Side-chain substitutions in a nanobody against a Clostridium DUF370 protein

Target, a DUF370 domain-containing protein from Clostridium: MSKFLNIGSDNYISVNKVVVITQPSSAPIKRIIQKTKGNELIDCTKGRKMLSVIFTKDNKVILSPVNKQTLNKRLECLKNKL

Starting nanobody, numbered sequentially rather than by an antibody scheme: QVQLVETGGGLVQAGGSLRLSCAASGNTSNIDIMGWFRQAPGKQRELVAAIDRDGSTDYADSVKGRFTISRDNTKGSVYLQMNSLKPEDTAVYYCAAFQISRGRPATFYWGRGTQVTVSS

All structures and effects described here were predicted by a structural model, and none was measured.

1. Were the nanobody's Asp32 to Glu and Phe98 to His adopted, the model predicted, the target would be held more weakly. Asp32 in CDR1 had formed salt bridges with Arg31 and Lys35 on a target helix, and Phe98 in CDR3 had rested on that helix's Ile32. The mutant could not be placed reliably, so neither substitution could be singled out. The starting design remained the incumbent.

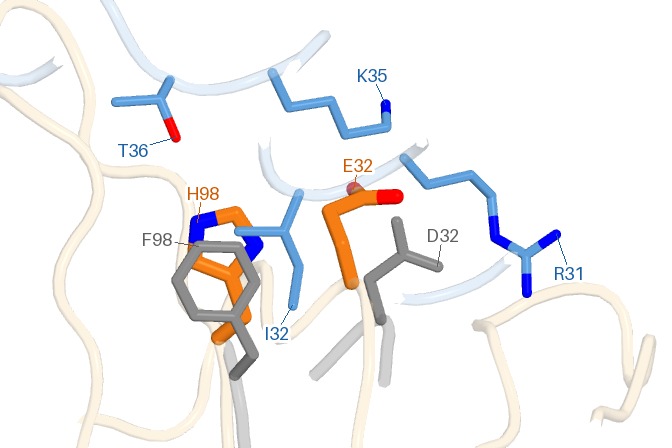
Asp32 to Glu and Phe98 to His near target Arg31, Ile32 and Lys35, with old side chains gray, new ones orange and target residues blue. Only one of the repeated predictions is pictured each time, with dashes for its possible hydrogen bonds; the text goes by what most predictions agree on, which may be fewer bonds.

2. For the Ser56 to Asn and Phe108 to Leu mutant, the predicted strength of binding persisted. Position 56 in CDR2 only grazed the target with either side chain. In CDR3, Leu108 gave up the ring's contacts with target Phe55 and Val61 but kept the backbone hydrogen bond to target Asn59, suggesting that the bond mattered more than the ring. The incumbent stayed.

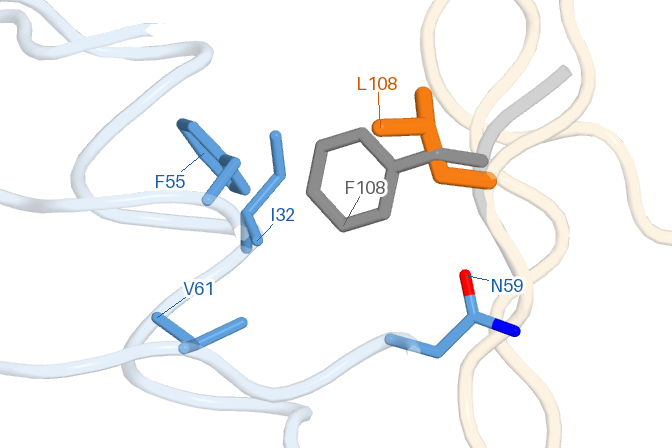
Phe108 to Leu beside target Ile32, Phe55, Asn59 and Val61.

3. For the Ile100 to Glu mutant, binding was expected to be on par with the incumbent's. This CDR3 residue still lay against target Lys35 and now formed a salt bridge with it, but the bond from Phe108 to target Asn59 disappeared. The gain and loss may have cancelled, or the ion pair may have been worth little in competition with water. The substitution was dropped.

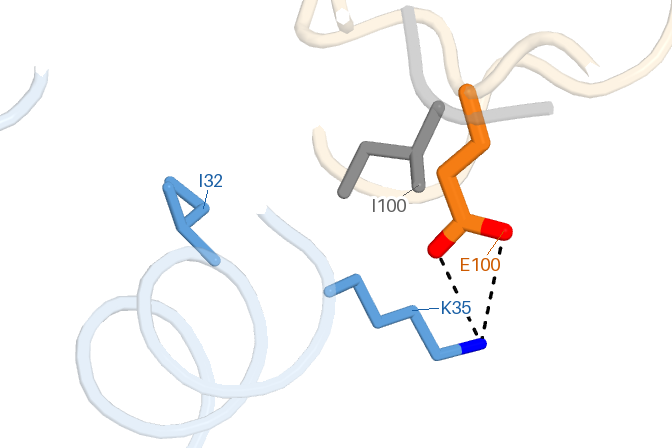
Ile100 to Glu beside target Ile32 and Lys35.

4. With Arg53 to Ile and Thr57 to Ile adopted, the target was predicted to be held about equally tightly. Both positions lay in CDR2. Residue 53 had no lasting target contact before or after, and residue 57 merely brushed target Pro28. The added hydrophobic surface apparently found nothing to cover, and the incumbent was unchanged.

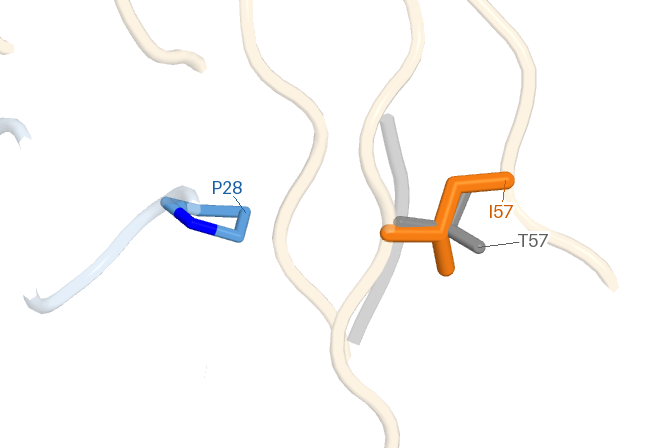
Thr57 to Ile near target Pro28.

5. For the Ile33 to Val and Ser56 to Asn mutant, the predicted strength of binding grew greatly. Ile33 in CDR1 had touched target Pro28, Arg31 and Ile32; the shorter valine kept Arg31 and Ile32, while Asn56 settled against target Ala27. The binder's Asp52 now reached Pro28 and its Phe98 reached Lys35, although its Arg53 came close to the like-charged Arg31. The loops may have seated better on the helix, but neither substitution was tested alone. This mutant became the incumbent.

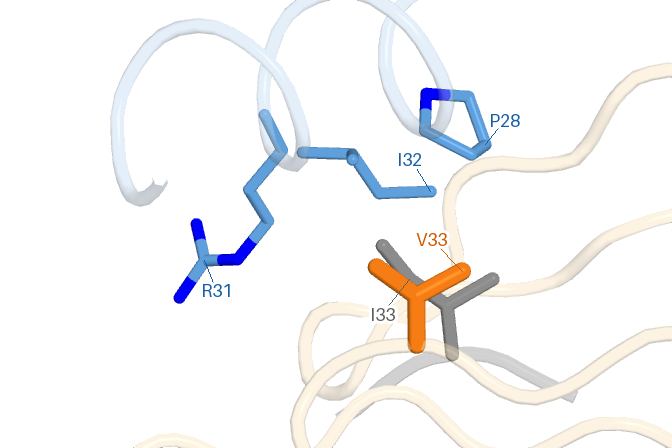
Ile33 to Val beside target Pro28, Arg31 and Ile32.

6. For the Ala50 to Tyr and Phe98 to Leu mutant, binding was expected to be far weaker than the incumbent's. Ala50 in CDR2 had sat against target Pro28, and Phe98 against target Ile32 and Lys35. No dependable complex emerged. Tyrosine may have been too large for the alanine's place, though the loss of the ring at 98 could also have contributed. Both were discarded.

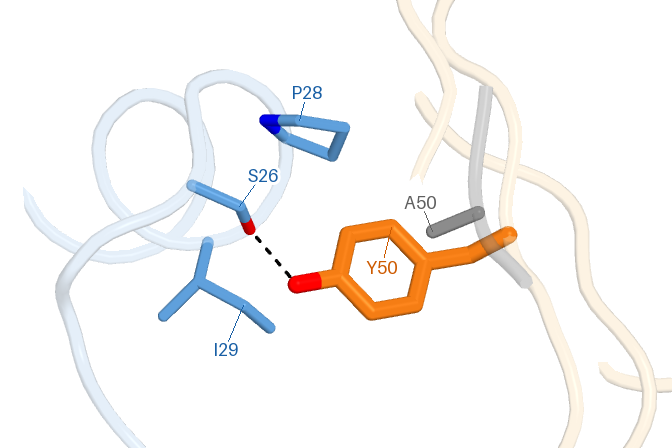
Ala50 to Tyr near target Ser26, Pro28 and Ile29.

7. Were Asp32 to Tyr and Phe98 to Asn adopted, the target would be held far more weakly, according to the model. The pair removed the carboxylate that bridged to target Arg31 and put a small polar amide where a ring had covered target Ile32 and Lys35. Either change could have been costly, but the mutant's placement was too uncertain to tell. The incumbent stood.

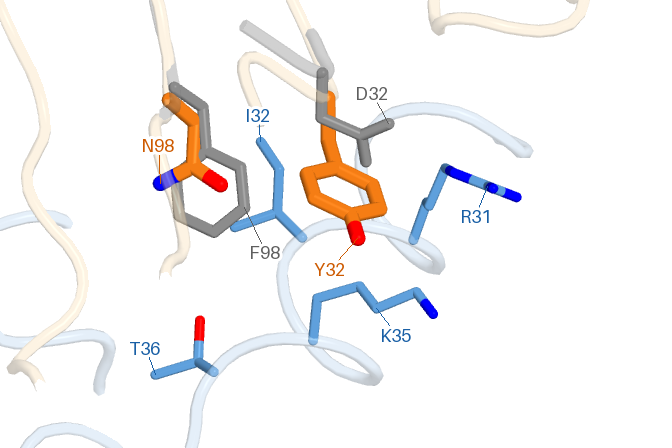
Asp32 to Tyr and Phe98 to Asn near target Arg31, Ile32 and Lys35.

8. For the Arg53 to Ile mutant, the computed strength of binding grew. In the incumbent, Arg53 had pressed against target Arg31, bringing positive charges together. Isoleucine only skimmed Arg31, and the binder's Val33 regained contact with target Pro28. Relief of repulsion was the likely cause, which would also explain why mutant 4 gained nothing: there, Arg53 had not been touching the target. This design became the incumbent.

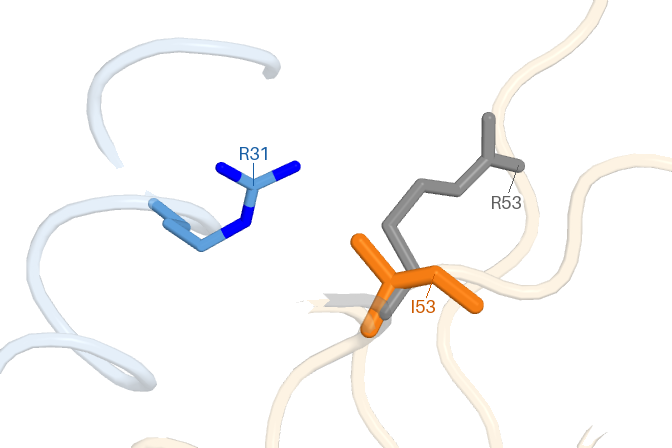
Arg53 to Ile beside target Arg31.

9. For the Asp52 to His and Phe108 to Tyr mutant, binding was expected to be far weaker than the incumbent's. Asp52 had lain against target Pro28 and Arg31, and Phe108 against target Ile32 and Phe55. Histidine removed an acid beside an arginine, while tyrosine brought a hydroxyl to a nonpolar patch. The model found no convincing arrangement to distinguish these costs, and neither substitution was kept.

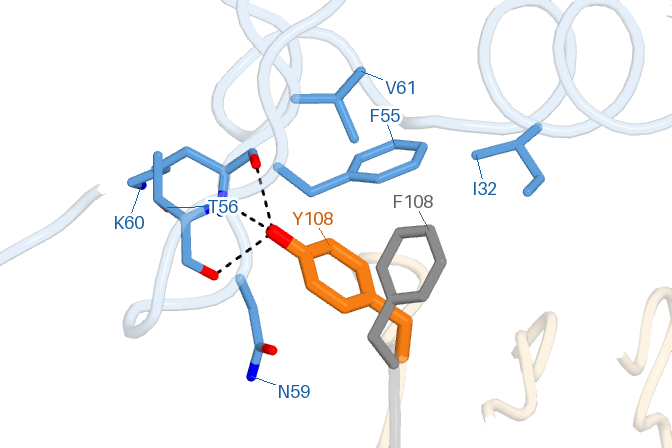
Phe108 to Tyr near target Ile32, Phe55, Asn59 and Val61.

10. With Asp58 to Tyr and Pro105 to Thr adopted, the target was predicted to be held more weakly. Tyr58 in CDR2 still touched target Ser26 and Pro28 but lacked the aspartate's hydrogen bond to Ser26. Thr105 in CDR3 largely withdrew from target Glu40, and the framework contacts around target Val19 and Val20 shifted. The loss could not be assigned to one change. The incumbent stayed.

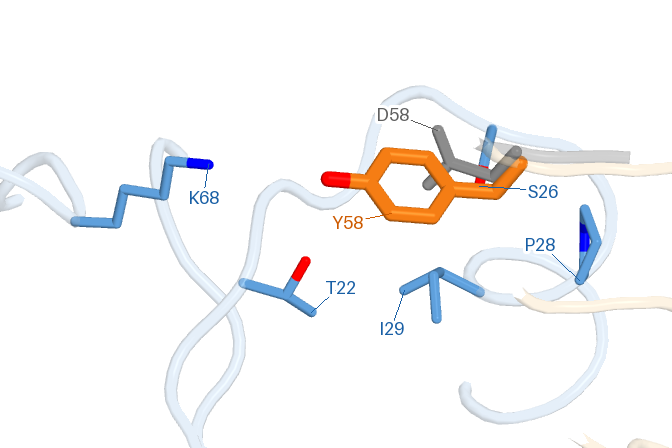
Asp58 to Tyr near target Ser26, Pro28 and Ile29.

11. For the Thr57 to Ile mutant, the modelled strength of binding persisted. Either side chain only brushed target Pro28, and the loss of a contact between framework Gln44 and target Lys79 had no evident cost. As in mutant 4, position 57 seemed too peripheral to matter. Threonine was retained.

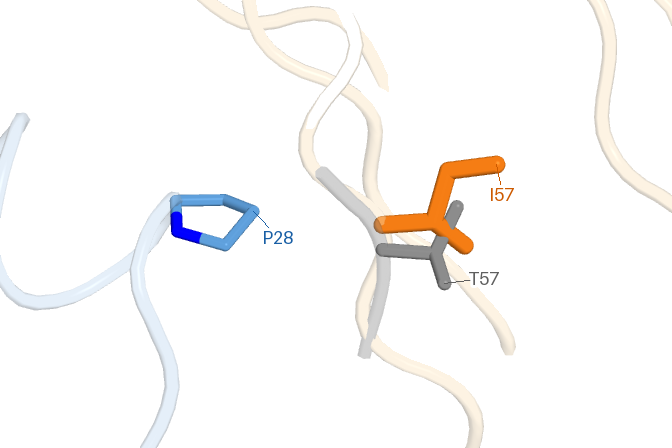
Thr57 to Ile near target Pro28.

12. For the Phe108 to Pro mutant, binding was expected to be far weaker than the incumbent's. Proline, which has no amide hydrogen and restricts the backbone, touched target Asn59 without hydrogen bonding to it. The neighbouring Ala106 also lost its backbone bond to Asn59, and the ring's contacts with target Ile32 and Phe55 vanished. Since leucine had been tolerated here, the backbone disruption was the likelier cause. The mutant was discarded.

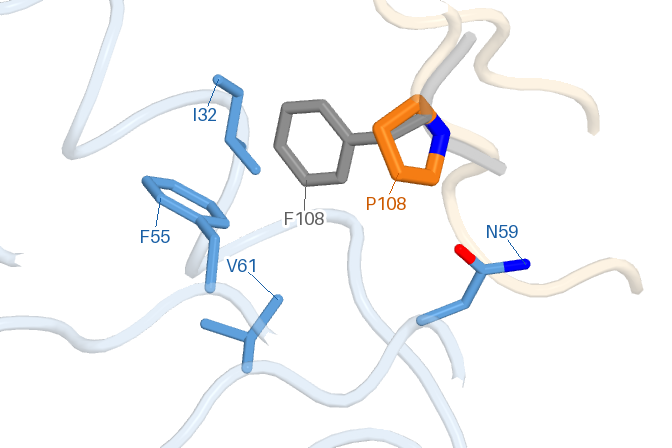
Phe108 to Pro beside target Ile32, Phe55, Asn59 and Val61.

13. Were Val33 to Met and Phe98 to Thr adopted, the model predicted, the target would be held far more weakly. Both original residues had rested on target Ile32, with Val33 also on Pro28 and Phe98 on Lys35. Methionine might have crowded the helix and threonine might have left a gap, but no trustworthy complex was obtained to show either. The incumbent remained.

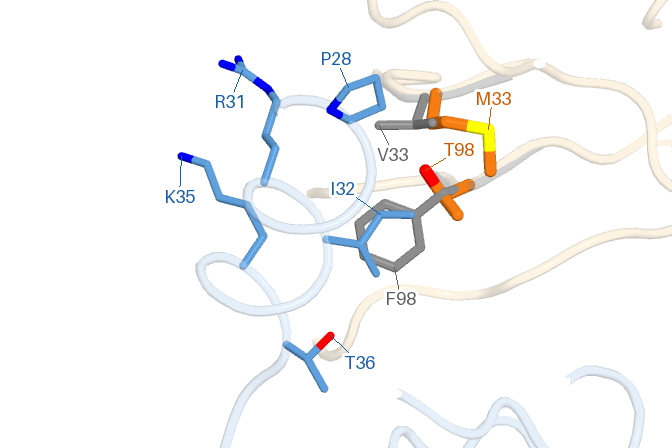
Val33 to Met and Phe98 to Thr near target Pro28, Ile32 and Lys35.

14. For the Val33 to Ser and Asp52 to Arg mutant, the predicted strength of binding shrank sharply. Serine removed nonpolar surface from beside target Pro28 and Ile32, and arginine put a positive charge at a position adjoining target Arg31. The binding geometry was left unresolved, so repulsion and poorer packing both remained plausible. Neither substitution was carried forward.

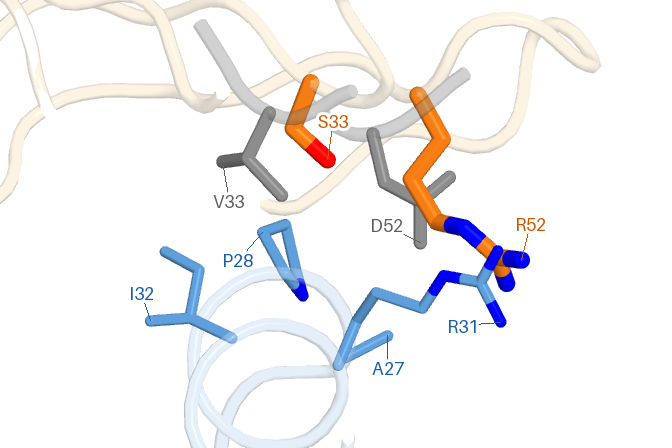
Val33 to Ser and Asp52 to Arg near target Pro28, Arg31 and Ile32.

15. For the Asp32 to Tyr and Thr57 to Gln mutant, binding was expected to be far weaker than the incumbent's. Tyr32 lay along target Arg31 and Lys35 but could not form the aspartate's salt bridge, and a new bridge from the binder's Asp52 to Arg31 did not make up the difference. Gln57 stayed at the fringe of target Pro28, making position 32 the likelier, though unproven, source of the loss. The incumbent stood.

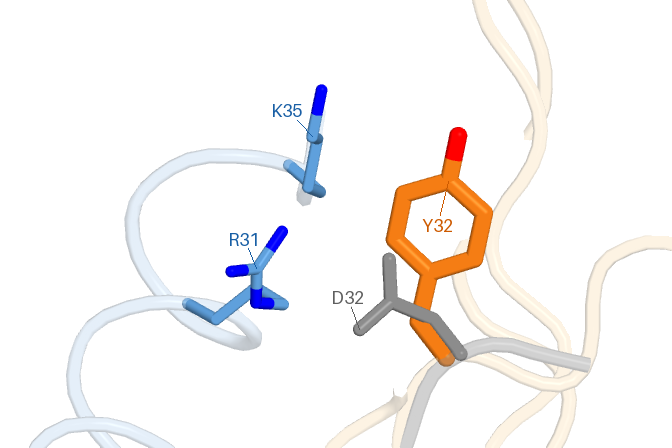
Asp32 to Tyr beside target Arg31 and Lys35.

16. With Ile51 to Leu and Phe108 to Pro adopted, the target was predicted to be held far more weakly. Residue 51 in CDR2 scarcely reached target Pro28 in either form. Residues 106 and 108 again lost their backbone bonds to target Asn59, and new salt bridges to the target helix did not compensate. Proline alone had sufficed for such a loss in mutant 12. Both substitutions were dropped.

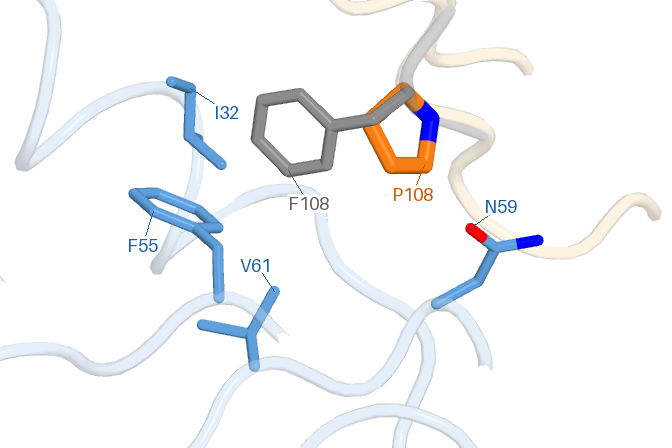
Phe108 to Pro beside target Ile32, Phe55, Asn59 and Val61.

17. For the Phe98 to His and Phe108 to Leu mutant, the predicted strength of binding grew. His98 kept contact with target Ile32 but left Lys35. Leu108 left Ile32 but kept target Phe55 and the backbone bond to Asn59, while framework Trp110 gained contact with target Val20. Smaller side chains may have let CDR3 fit better, though the contacts did not clearly explain the gain. Each substitution had appeared without benefit in mutant 1 or 2, so the pairing or the background probably mattered. This mutant became the incumbent.

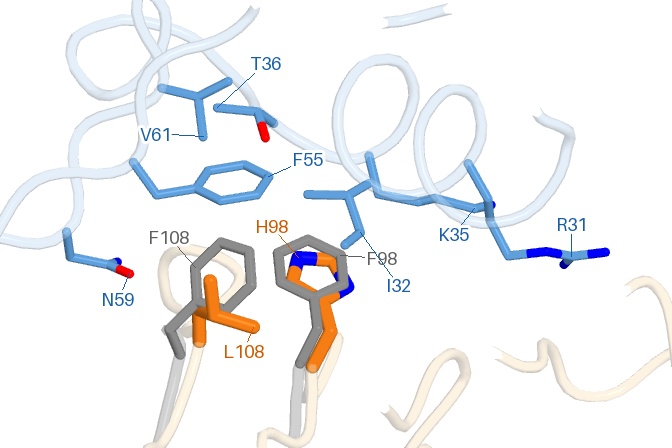
Phe98 to His and Phe108 to Leu near target Ile32, Lys35, Phe55 and Asn59.

18. For the Asp54 to Tyr and Asp58 to Gly mutant, binding was expected to be on par with the incumbent's. These CDR2 substitutions removed a salt bridge to target Arg31 and a hydrogen bond to target Ser26, leaving only glancing contacts. Why this cost so little was unclear, but it cautioned against blaming the Ser26 bond alone for the loss in mutant 10. The incumbent was retained.

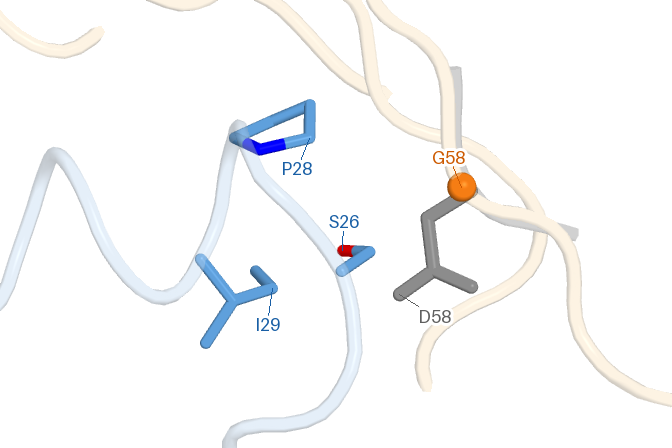
Asp58 to Gly near target Ser26, Pro28 and Ile29.

19. Were Ile100 to Ser adopted, the target would be held about equally tightly, by the model's estimate. Serine still met target Lys35 despite being smaller and polar. Together with the glutamate of mutant 3, this suggested that position 100 had little preference in size or charge. Isoleucine was kept.

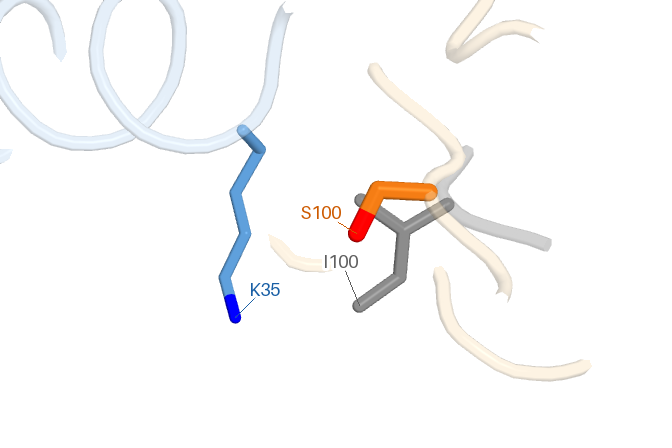
Ile100 to Ser beside target Lys35.

The best design overall was mutant 17, which carried Ile33 to Val, Arg53 to Ile, Ser56 to Asn, Phe98 to His and Phe108 to Leu. Its interface was modelled with confidence, and it was predicted to bind far more strongly than the starting nanobody.

Its sequence was: QVQLVETGGGLVQAGGSLRLSCAASGNTSNIDVMGWFRQAPGKQRELVAAIDIDGNTDYADSVKGRFTISRDNTKGSVYLQMNSLKPEDTAVYYCAAHQISRGRPATLYWGRGTQVTVSS

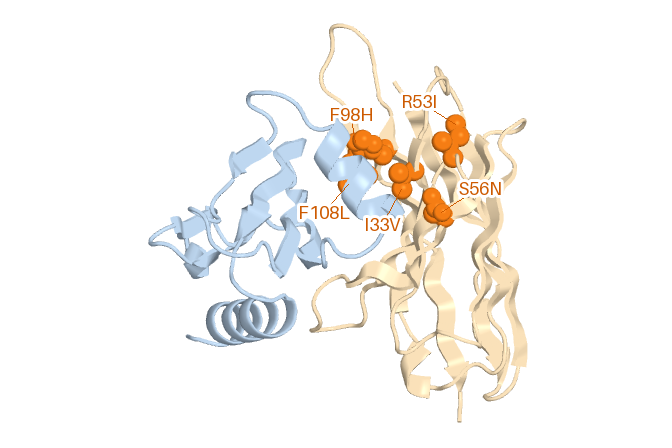
The final complex, with the target pale blue, the binder pale orange and side chains that differ from the start as orange spheres.

On the target helix bearing Pro28, Arg31, Ile32 and Lys35, the predictions favored compact binder side chains: Val33 and Ala50 against Pro28, Asn56 against Ala27, and the ring of His98 against Ile32. Around target Arg31 they favored aspartate at binder positions 32 and 52 and an uncharged residue at 53. Much of this evidence came from paired substitutions, so individual preferences remained tentative.

On the target's strands, the predictions favored a CDR3 backbone able to hydrogen bond to Asn59 through positions 106 and 108, with leucine at 108 against Phe55. The binder's Phe37, Arg45 and Trp110, never varied, covered the patch formed by target Val19 and Val20. Binder positions 57 and 100 appeared permissive, as did 54 and 58 in one combination.

The clearest things to avoid, by these predictions, were proline at 108 and a positive charge next to target Arg31. Mutants with tyrosine at 32 or 50, methionine or serine at 33, or leucine, asparagine or threonine at 98 also fared poorly, though always in company with another substitution.